Changing a nanobody against Im:7150988

The target is Im:7150988, a protein from the fish group Euteleosteomorpha; the chain shown may be just one domain of it. The binding site is a helical surface bordered by loops. All structures and binding outcomes here are computer predictions, not measurements.

Target sequence: CGTSYASFKKEFLETHNAYRALHHAPPLEYNDELNEAAQKWADHCLKKMTLGHSNTDDGEKIQKASFQNPNQKIRSVTFRFYLISGFHPAGHFTQVVWKSSKELGVGLATDGHTVFVVGQYREAGNNTNPGYYEKNVLPKE

Starting nanobody: QVQLVESGGGLVQAEGSLRLSCLVSGDTYGFLVIGWYRQAPGKQREFVARILPPGETEYADSVRGRFTISKDNSKKTLYLQMGSLQPEDTAVYYCRLFGYGGYWGQGTQVTVSS

The two are predicted to dock like this:
């Protein structure tokens, strides 16, 4: 209970934009439509206790965690969005720094023990067509 | 508006130590990705050290083992403890905060005499 939803949203965006600046990408801005969709999907994942993508053309990254003390672990769940091992085409980190993505939405759902974080991005990143990764995932400064 | 103010530079003999400070004021968007760069006379500005969430540190090879970066979130202050200083460490040292807009301090001169 150390983090409110508003505080979480602020930190989520700020952390994205710090890594984006390090990787030469313009800042993201929240989009209310994406926030609503991401939150609905986070609630759905929690209700079903399952990890799965929604029916969307937007970029979507989902992280699940289960903790005995979830208020101490919400930041560790969102840290997984920034793991360097996510340079794989489907990875969270390449979407975080994807240059052409401009808008972000985030949802957070928890029952006190299990946490789902859903991020949605427009335009969608992680496009595997030739040249797209090189142009959108720039080396860090 | 965000401001970065470095301090702690000065003249020191080789093998000496200095501790640099960077005070960050204003709305800092979490004070999450921050670091030190330096610029020696006639050279391009280069990376020295940075802190990344959740507290991970990175160092340039030339300073690894001699310099230690740290921060105090409650004081909004970034530190660089510099040990075993050599003349090639002579430079203006800059604090850099990453985020929307990006910010640099004015710099503090470090001069290491042989």
């Amino acid at each position: 209970c150390g983090t409110s939803y508003a505080s979480f949203k602020k930190e989520f965006l700020e952390t994205h934009n710090a890594y984006r600046a390090l990787h030469h990408a313009p800042p993201l801005e929240y989009n209310d439509e994406l926030n609503e969709a991401a939150q609905k999907w986070a609630d759905h994942c929690l209700k079903k206790m399952t990890l799965g993508h929604s029916n969307t053309d937007d970029g979507e990254k989902i992280q699940k965690a289960s903790f005995q003390n979830p208020n101490q672990k919400i930041r560790s769940v969102t840290f997984r969005f920034y793991l360097i091992s996510g340079f794989h085409p489907a990875g969270h980190f390449t979407q975080v720094v994807w240059k052409s993505s401009k808008e972000l939405g985030v949802g957070l759902a928890t029952d006190g023990h299990t946490v789902f974080v859903v991020g949605q991005y427009r335009e969608a990143g992680n496009n595997t067509n030739p040249g797209y990764y090189e142009k959108n995932v720039l080396p860090k400064e | 508006q965000v401001q970065l103010v470095e301090s702690g530079g000065g003249l020191v003999q080789a093998e000496g130590s200095l501790r640099l400070s960077c005070l960050v004021s204003g709305d800092t968007y979490g004070f999450l990705v921050i670091g030190w760069y330096r610029q020696a006379p006639g050279k391009q500005r280069e990376f020295v050290a940075r802190i990344l969430p959740p507290g991970e540190t990175e160092y340039a090879d030339s300073v690894r083992g001699r310099f230690t970066i740290s921060k105090d979130n409650s004081k909004k202050t970034l530190y660089l403890q510099m040990g075993s200083l050599q003349p090639e460490d002579t430079a203006v040292y800059y604090c850099r905060l990453f985020g929307y807009g990006g910010y640099w301090g004015q710099g503090t001169q470090v001069t290491v005499s042989s």

Numbering runs sequentially along each chain, without an antibody scheme. The nanobody's CDR loops face target helix residues from Lys10 to Leu22 and from Arg75 to Tyr82, along with loop residues Pro27 to Glu29, Lys140 and Glu141. Each round changes the template, the best design so far. Changed residues are always the binder's.

Round 1 tries Pro53Val + Arg96Thr. Pro53 in CDR2 rests on target Tyr19, and Arg96 in CDR3 forms a salt bridge with target Glu141. Does this pair weaken or strengthen binding?

Prediction: It weakens it greatly, and the template stays. No reliable pose emerges. Losing either proline's rigidity or the charge pair could be responsible.

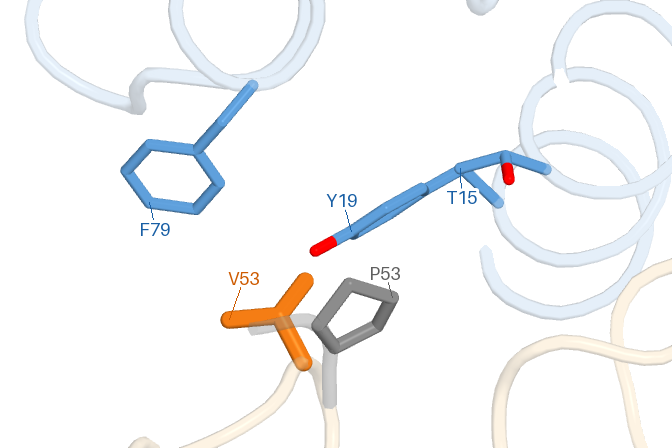
Pro53Val overlaid on the template's pose near target Thr15, Tyr19 and Phe79, with the old side chain gray, the new orange and target residues blue. Dashes in these pictures mark polar contacts in a single prediction; the text goes by what most predictions agree on, which may be fewer bonds.

Round 2 tries Leu52Asn in CDR2, where leucine only grazes target Tyr19 and Leu22. Where does this variant stand relative to the template?

Prediction: Far behind, with no trustworthy pose, so it is dropped. Such light contact hardly explains the loss, though a small polar amide may suit these hydrophobic surroundings poorly.

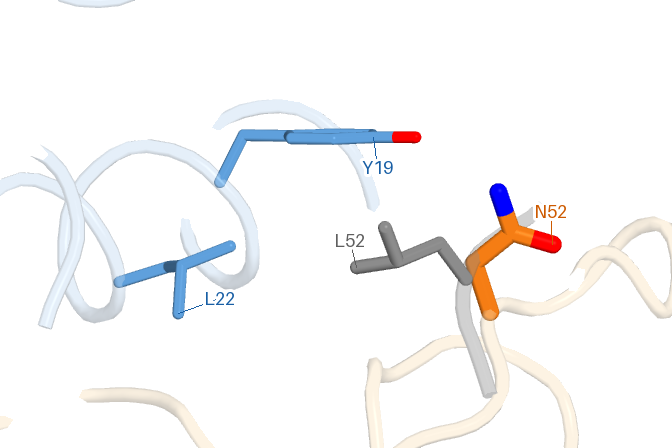
Leu52Asn overlaid on the template's pose beside target Tyr19 and Leu22.

Round 3 tries Arg50Glu + Pro54Tyr in CDR2. Arg50 lies against target Leu22, near the like-charged Lys140, and hydrogen-bonds to Glu141's backbone; Pro54 touches target Phe79. What happens to the binder's grip?

Prediction: It loosens sharply, and neither change is kept. The binder's placement becomes uncertain. Glutamate might be repelled by target Glu141, but the two changes cannot be separated here.

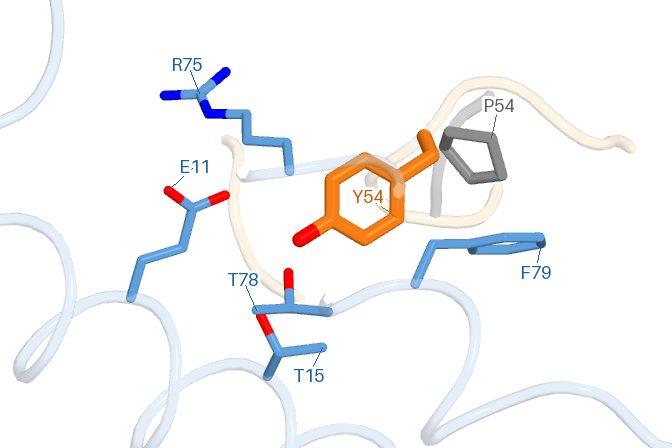
Pro54Tyr overlaid on the template's pose near target Thr15, Arg75 and Phe79.

Round 4 tries Gly99Ser in CDR3, where glycine skims target Asn17, Ala18 and Ala21. Is binding weakened or strengthened?

Prediction: Strengthened, making this the template. Ser99 only brushes target Glu14 and Ala18, but binder Tyr100 gains a backbone hydrogen bond to Glu14, and framework Tyr37 shifts its hydrogen bond to target Glu141's backbone. Serine, less flexible than glycine, may steady the loop.

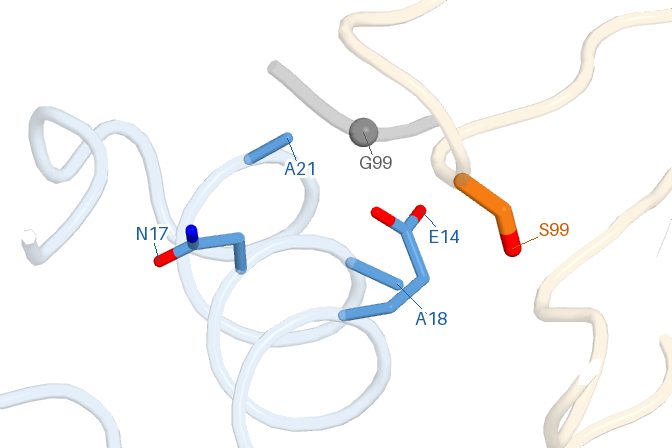
Gly99Ser with target Glu14, Asn17, Ala18 and Ala21.

Round 5 tries Phe31Tyr in CDR1, where the ring sits against target Thr15, Arg75, Phe79 and Tyr82. How does it compare with the template?

Prediction: Level, so the template stays. Tyr31 hydrogen-bonds to target Arg75's backbone and still meets Arg75 and Phe79. The new bond may just offset the reduced packing.

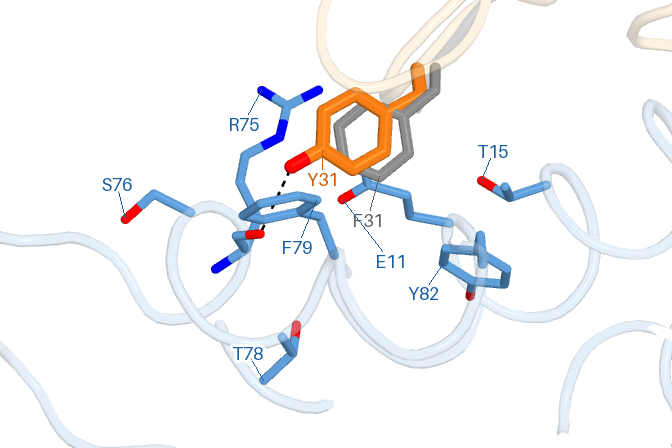
Phe31Tyr with target Thr15, Arg75, Phe79 and Tyr82.

Round 6 tries Val33Ile in CDR1, where valine packs against target Ala18 and Tyr19. Does the grip loosen or tighten?

Prediction: It tightens, and the change is carried forward. Ile33 has the same partners, so its extra carbon probably fills this hydrophobic patch more snugly.

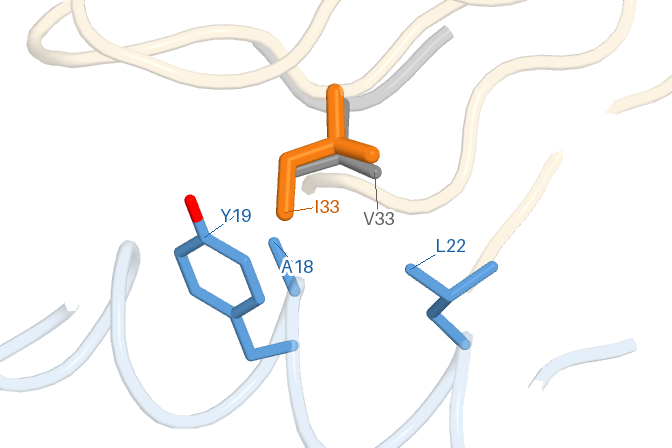
Val33Ile with target Ala18, Tyr19 and Leu22.

Round 7 tries Arg96Asn, replacing the side chain that pairs with target Glu141. Does this weaken or strengthen binding?

Prediction: It weakens it severely, leaving no dependable pose, and Arg96 stays. Asparagine is short and neutral, so the lost salt bridge is the likely cause. That loss could also account for round 1.

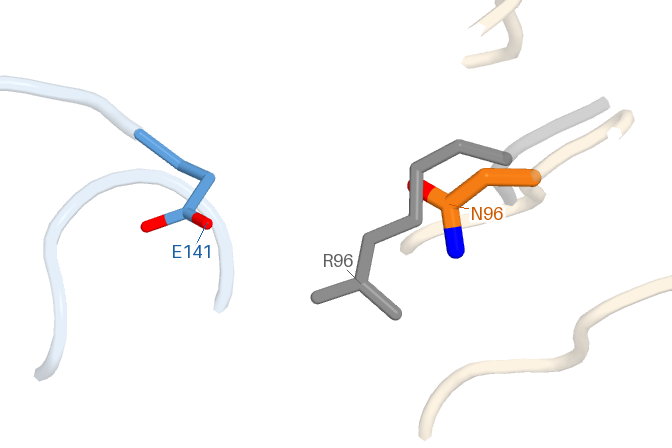
Arg96Asn with target Glu141.

Round 8 tries Pro54Tyr + Tyr100Arg. Pro54 touches target Phe79, while Tyr100 in CDR3 lies on target Glu14 and bonds to it through the backbone. Where does this variant stand?

Prediction: Ahead, and it becomes the template. Tyr54 spreads over target Arg75, Phe79 and Tyr82. Arg100 forms salt bridges with target Glu14 and Glu29, rests on Pro27 and hydrogen-bonds to Leu28's backbone. Aromatic packing and charge pairing may both help. Since Tyr54 is accommodated here, Arg50Glu becomes the likelier culprit in round 3.

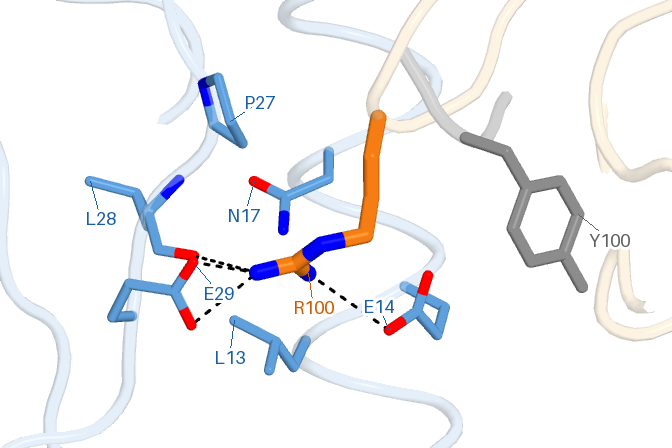
Tyr100Arg with target Glu14, Pro27, Leu28 and Glu29, the old binder overlaid on the new pose.

Round 9 tries Phe31Tyr + Gly102Pro, in CDR1 and CDR3. Neither old residue has a lasting target contact in this template. What happens to the grip?

Prediction: It is essentially unchanged, and neither change is kept. Tyr31 meets target Glu11 and Glu14, and Pro102 grazes Ala21. Binder Tyr29 and Leu32 give up packing on the same helix, so gains and losses may cancel.

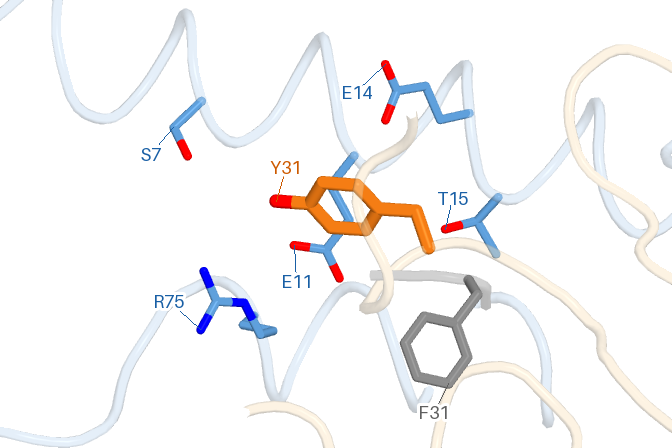
Phe31Tyr with target Glu11, Glu14 and Thr15, the old binder overlaid on the new pose.

Round 10 tries Leu32Glu + Arg50Tyr + Phe98Val. Leu32 in CDR1 contacts target Glu14 and Thr15, Arg50 lies on target Leu22, and Phe98 in CDR3 covers target Ala21, Leu22 and Glu141. Is binding weakened or strengthened?

Prediction: Greatly weakened, so the template stays. Glu32 merely brushes target Ala18, Tyr50 keeps Leu22 and bonds to Glu141's backbone, and Val98 no longer reaches Glu141. An acid near target Glu14 and a smaller side chain at 98 are plausible costs, though no change is isolated.

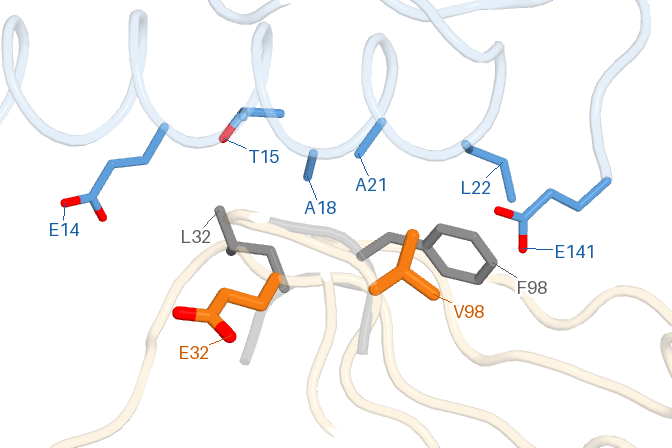
Phe98Val + Leu32Glu with target Glu14, Ala18, Ala21, Leu22 and Glu141.

Round 11 tries Leu52Tyr, where leucine now just grazes target Tyr19. How does it compare with the template?

Prediction: Level, and Leu52 stays. Tyr52 packs against target Tyr19 and Leu22, while CDR1 trades some contacts for others. Together with round 2, this suggests the position needs hydrophobic bulk but gains little beyond leucine.

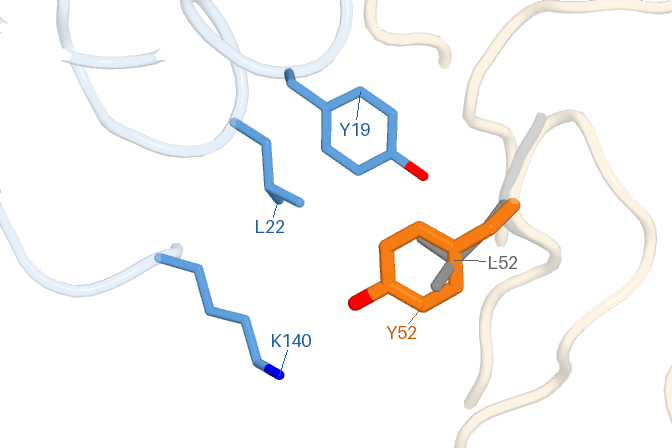
Leu52Tyr with target Tyr19, Leu22 and Lys140.

Round 12 tries Ile33Gly, removing the side chain that sits on target Ala18 and Tyr19. Does the grip loosen or tighten?

Prediction: It loosens drastically, and Ile33 stays. Gly33 makes no persistent contact, binder Phe98 leaves target Glu141, and binder Arg100 loses its salt bridge to target Glu14. Glycine probably leaves a gap that unsettles the interface.

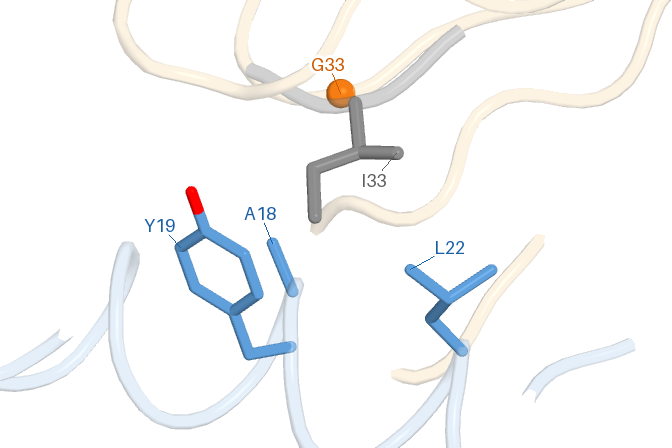
Ile33Gly with target Ala18, Tyr19 and Leu22.

Round 13 tries Tyr29Asp + Phe31Tyr + Leu32His, all in CDR1. Tyr29 lies along target Lys10, Glu11 and Glu14, bonding to Glu11's backbone; Phe31 has no regular partner; Leu32 touches target Glu14 and Thr15. Does this weaken or strengthen binding?

Prediction: It strengthens it, giving a new template. Tyr31 hydrogen-bonds to target Glu11 and packs on Glu11, Glu14 and Thr15, while the backbones of binder Gly30 and Tyr31 bond to Glu14. His32 only skims target Ala18. The loop's new fit may outweigh placing Asp29 against the like-charged Glu14 and losing Arg100's salt bridge there. No single change can be credited, and Phe31Tyr brought no gain earlier.

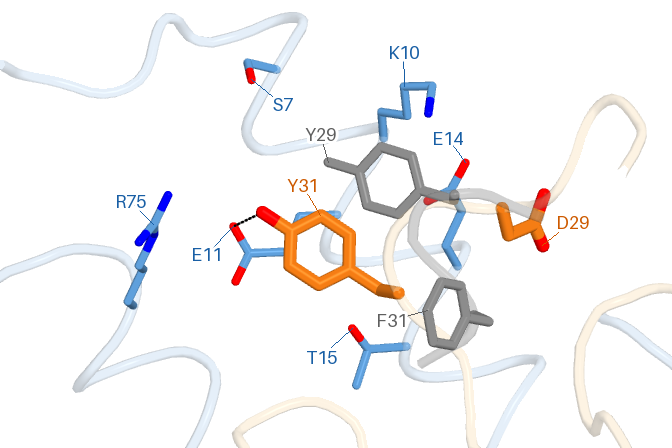
Tyr29Asp + Phe31Tyr with target Lys10, Glu11, Glu14 and Thr15.

Round 14 tries Tyr31Arg, replacing the ring that bonds to target Glu11 and lies on Glu14 and Thr15. Where does this variant stand?

Prediction: Level, so Tyr31 stays. Arg31 keeps the packing and backbone bond and forms a salt bridge with target Glu11. Repulsion from nearby target Arg75 may cancel the benefit.

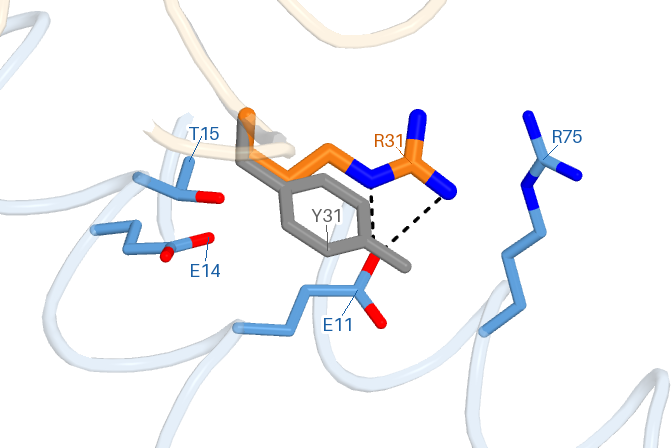
Tyr31Arg with target Glu11, Glu14, Thr15 and Arg75.

Round 15 tries Tyr31Asn at the same spot against target Glu11, Glu14 and Thr15. What happens to the grip?

Prediction: It holds about steady, and the template stays. Asn31 keeps the backbone bond to target Glu14, touches Glu11 and hydrogen-bonds to Thr15 and Arg75. Polar contacts seem able to stand in for the ring.

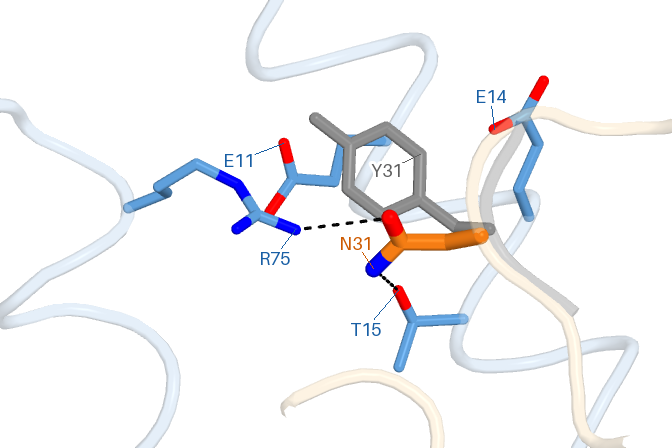
Tyr31Asn with target Glu11, Glu14, Thr15 and Arg75.

Round 16 tries Ile33Val + Phe98His. Ile33 covers target Ala18, Tyr19 and Leu22, and Phe98 covers target Ala21, Leu22 and Glu141. Is binding weakened or strengthened?

Prediction: Much weakened, and both changes are dropped. The pose shifts: Val33 loses target Tyr19, and His98 hydrogen-bonds to target Glu141 but leaves Ala21. Both changes reduce hydrophobic coverage, probably the cost. Valine already trailed isoleucine in round 6, so histidine's share is unclear.

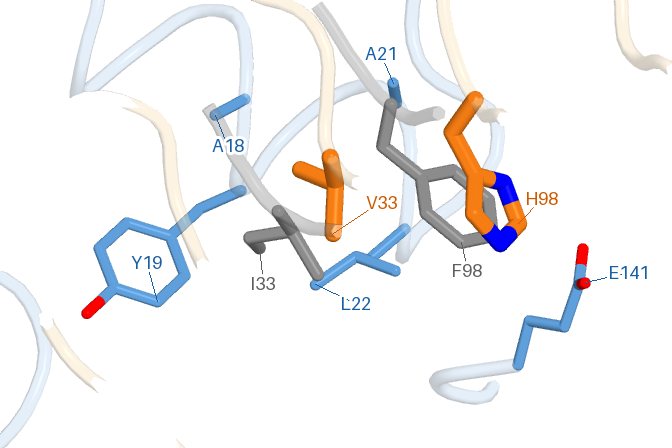
Phe98His + Ile33Val with target Ala18, Tyr19, Ala21, Leu22 and Glu141.

Round 17 tries Tyr31Trp, putting a larger ring where tyrosine meets target Glu11, Glu14 and Thr15. How does it compare with the template?

Prediction: Level, so the template stays. Trp31 holds no consistent contact, and binder Gly30 loses its bond to target Glu14, but binder His32 gains one. The loop appears able to rearrange and compensate.

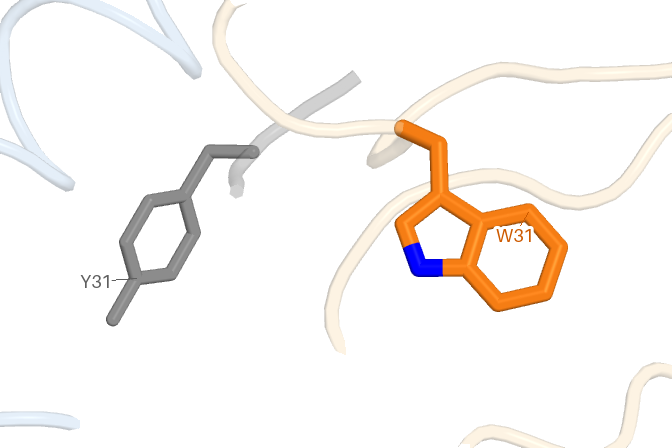
Tyr31Trp with the old binder overlaid on the new pose and no target residue close enough to draw.

The best design comes from round 13 and carries Tyr29Asp + Phe31Tyr + Leu32His + Val33Ile + Pro54Tyr + Gly99Ser + Tyr100Arg. It is predicted to bind far better than the start, with a confidently modelled interface.

Final nanobody: QVQLVESGGGLVQAEGSLRLSCLVSGDTDGYHIIGWYRQAPGKQREFVARILPYGETEYADSVRGRFTISKDNSKKTLYLQMGSLQPEDTAVYYCRLFSRGGYWGQGTQVTVSS

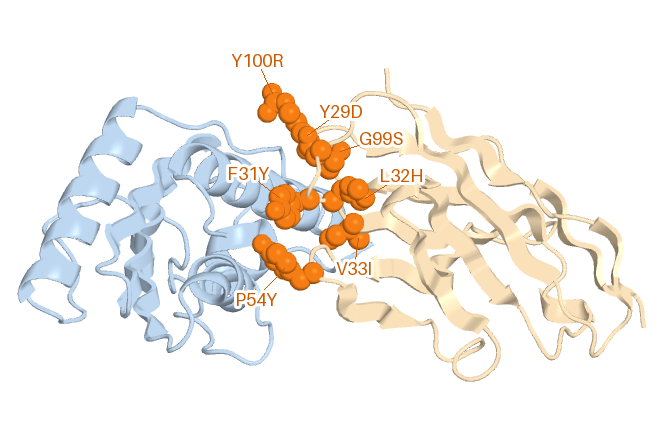
The final complex, target pale blue and binder pale orange, with side chains that differ from the start as orange spheres.

The predictions favor a hydrophobic center over target Ala18, Tyr19, Ala21 and Leu22, supplied by binder Ile33 and Phe98, with leucine or tyrosine at 52. Around it they favor charge pairs: binder Arg96 with target Glu141 has the clearest support, while Glu58 with target Lys140 is present but untested. They also favor serine at 99 and, as a pair, Tyr54 against target Phe79 and Tyr82 with Arg100 by target Glu29. Binder CDR1 does best with its backbone bonded to target Glu14, although position 31 accepts aromatic, basic or small polar side chains.

The predictions argue against shrinking Ile33, putting asparagine at 52 or removing Arg96's charge. Replacing Arg50, Pro53 or Phe98 also looks risky, though each was changed only in combination.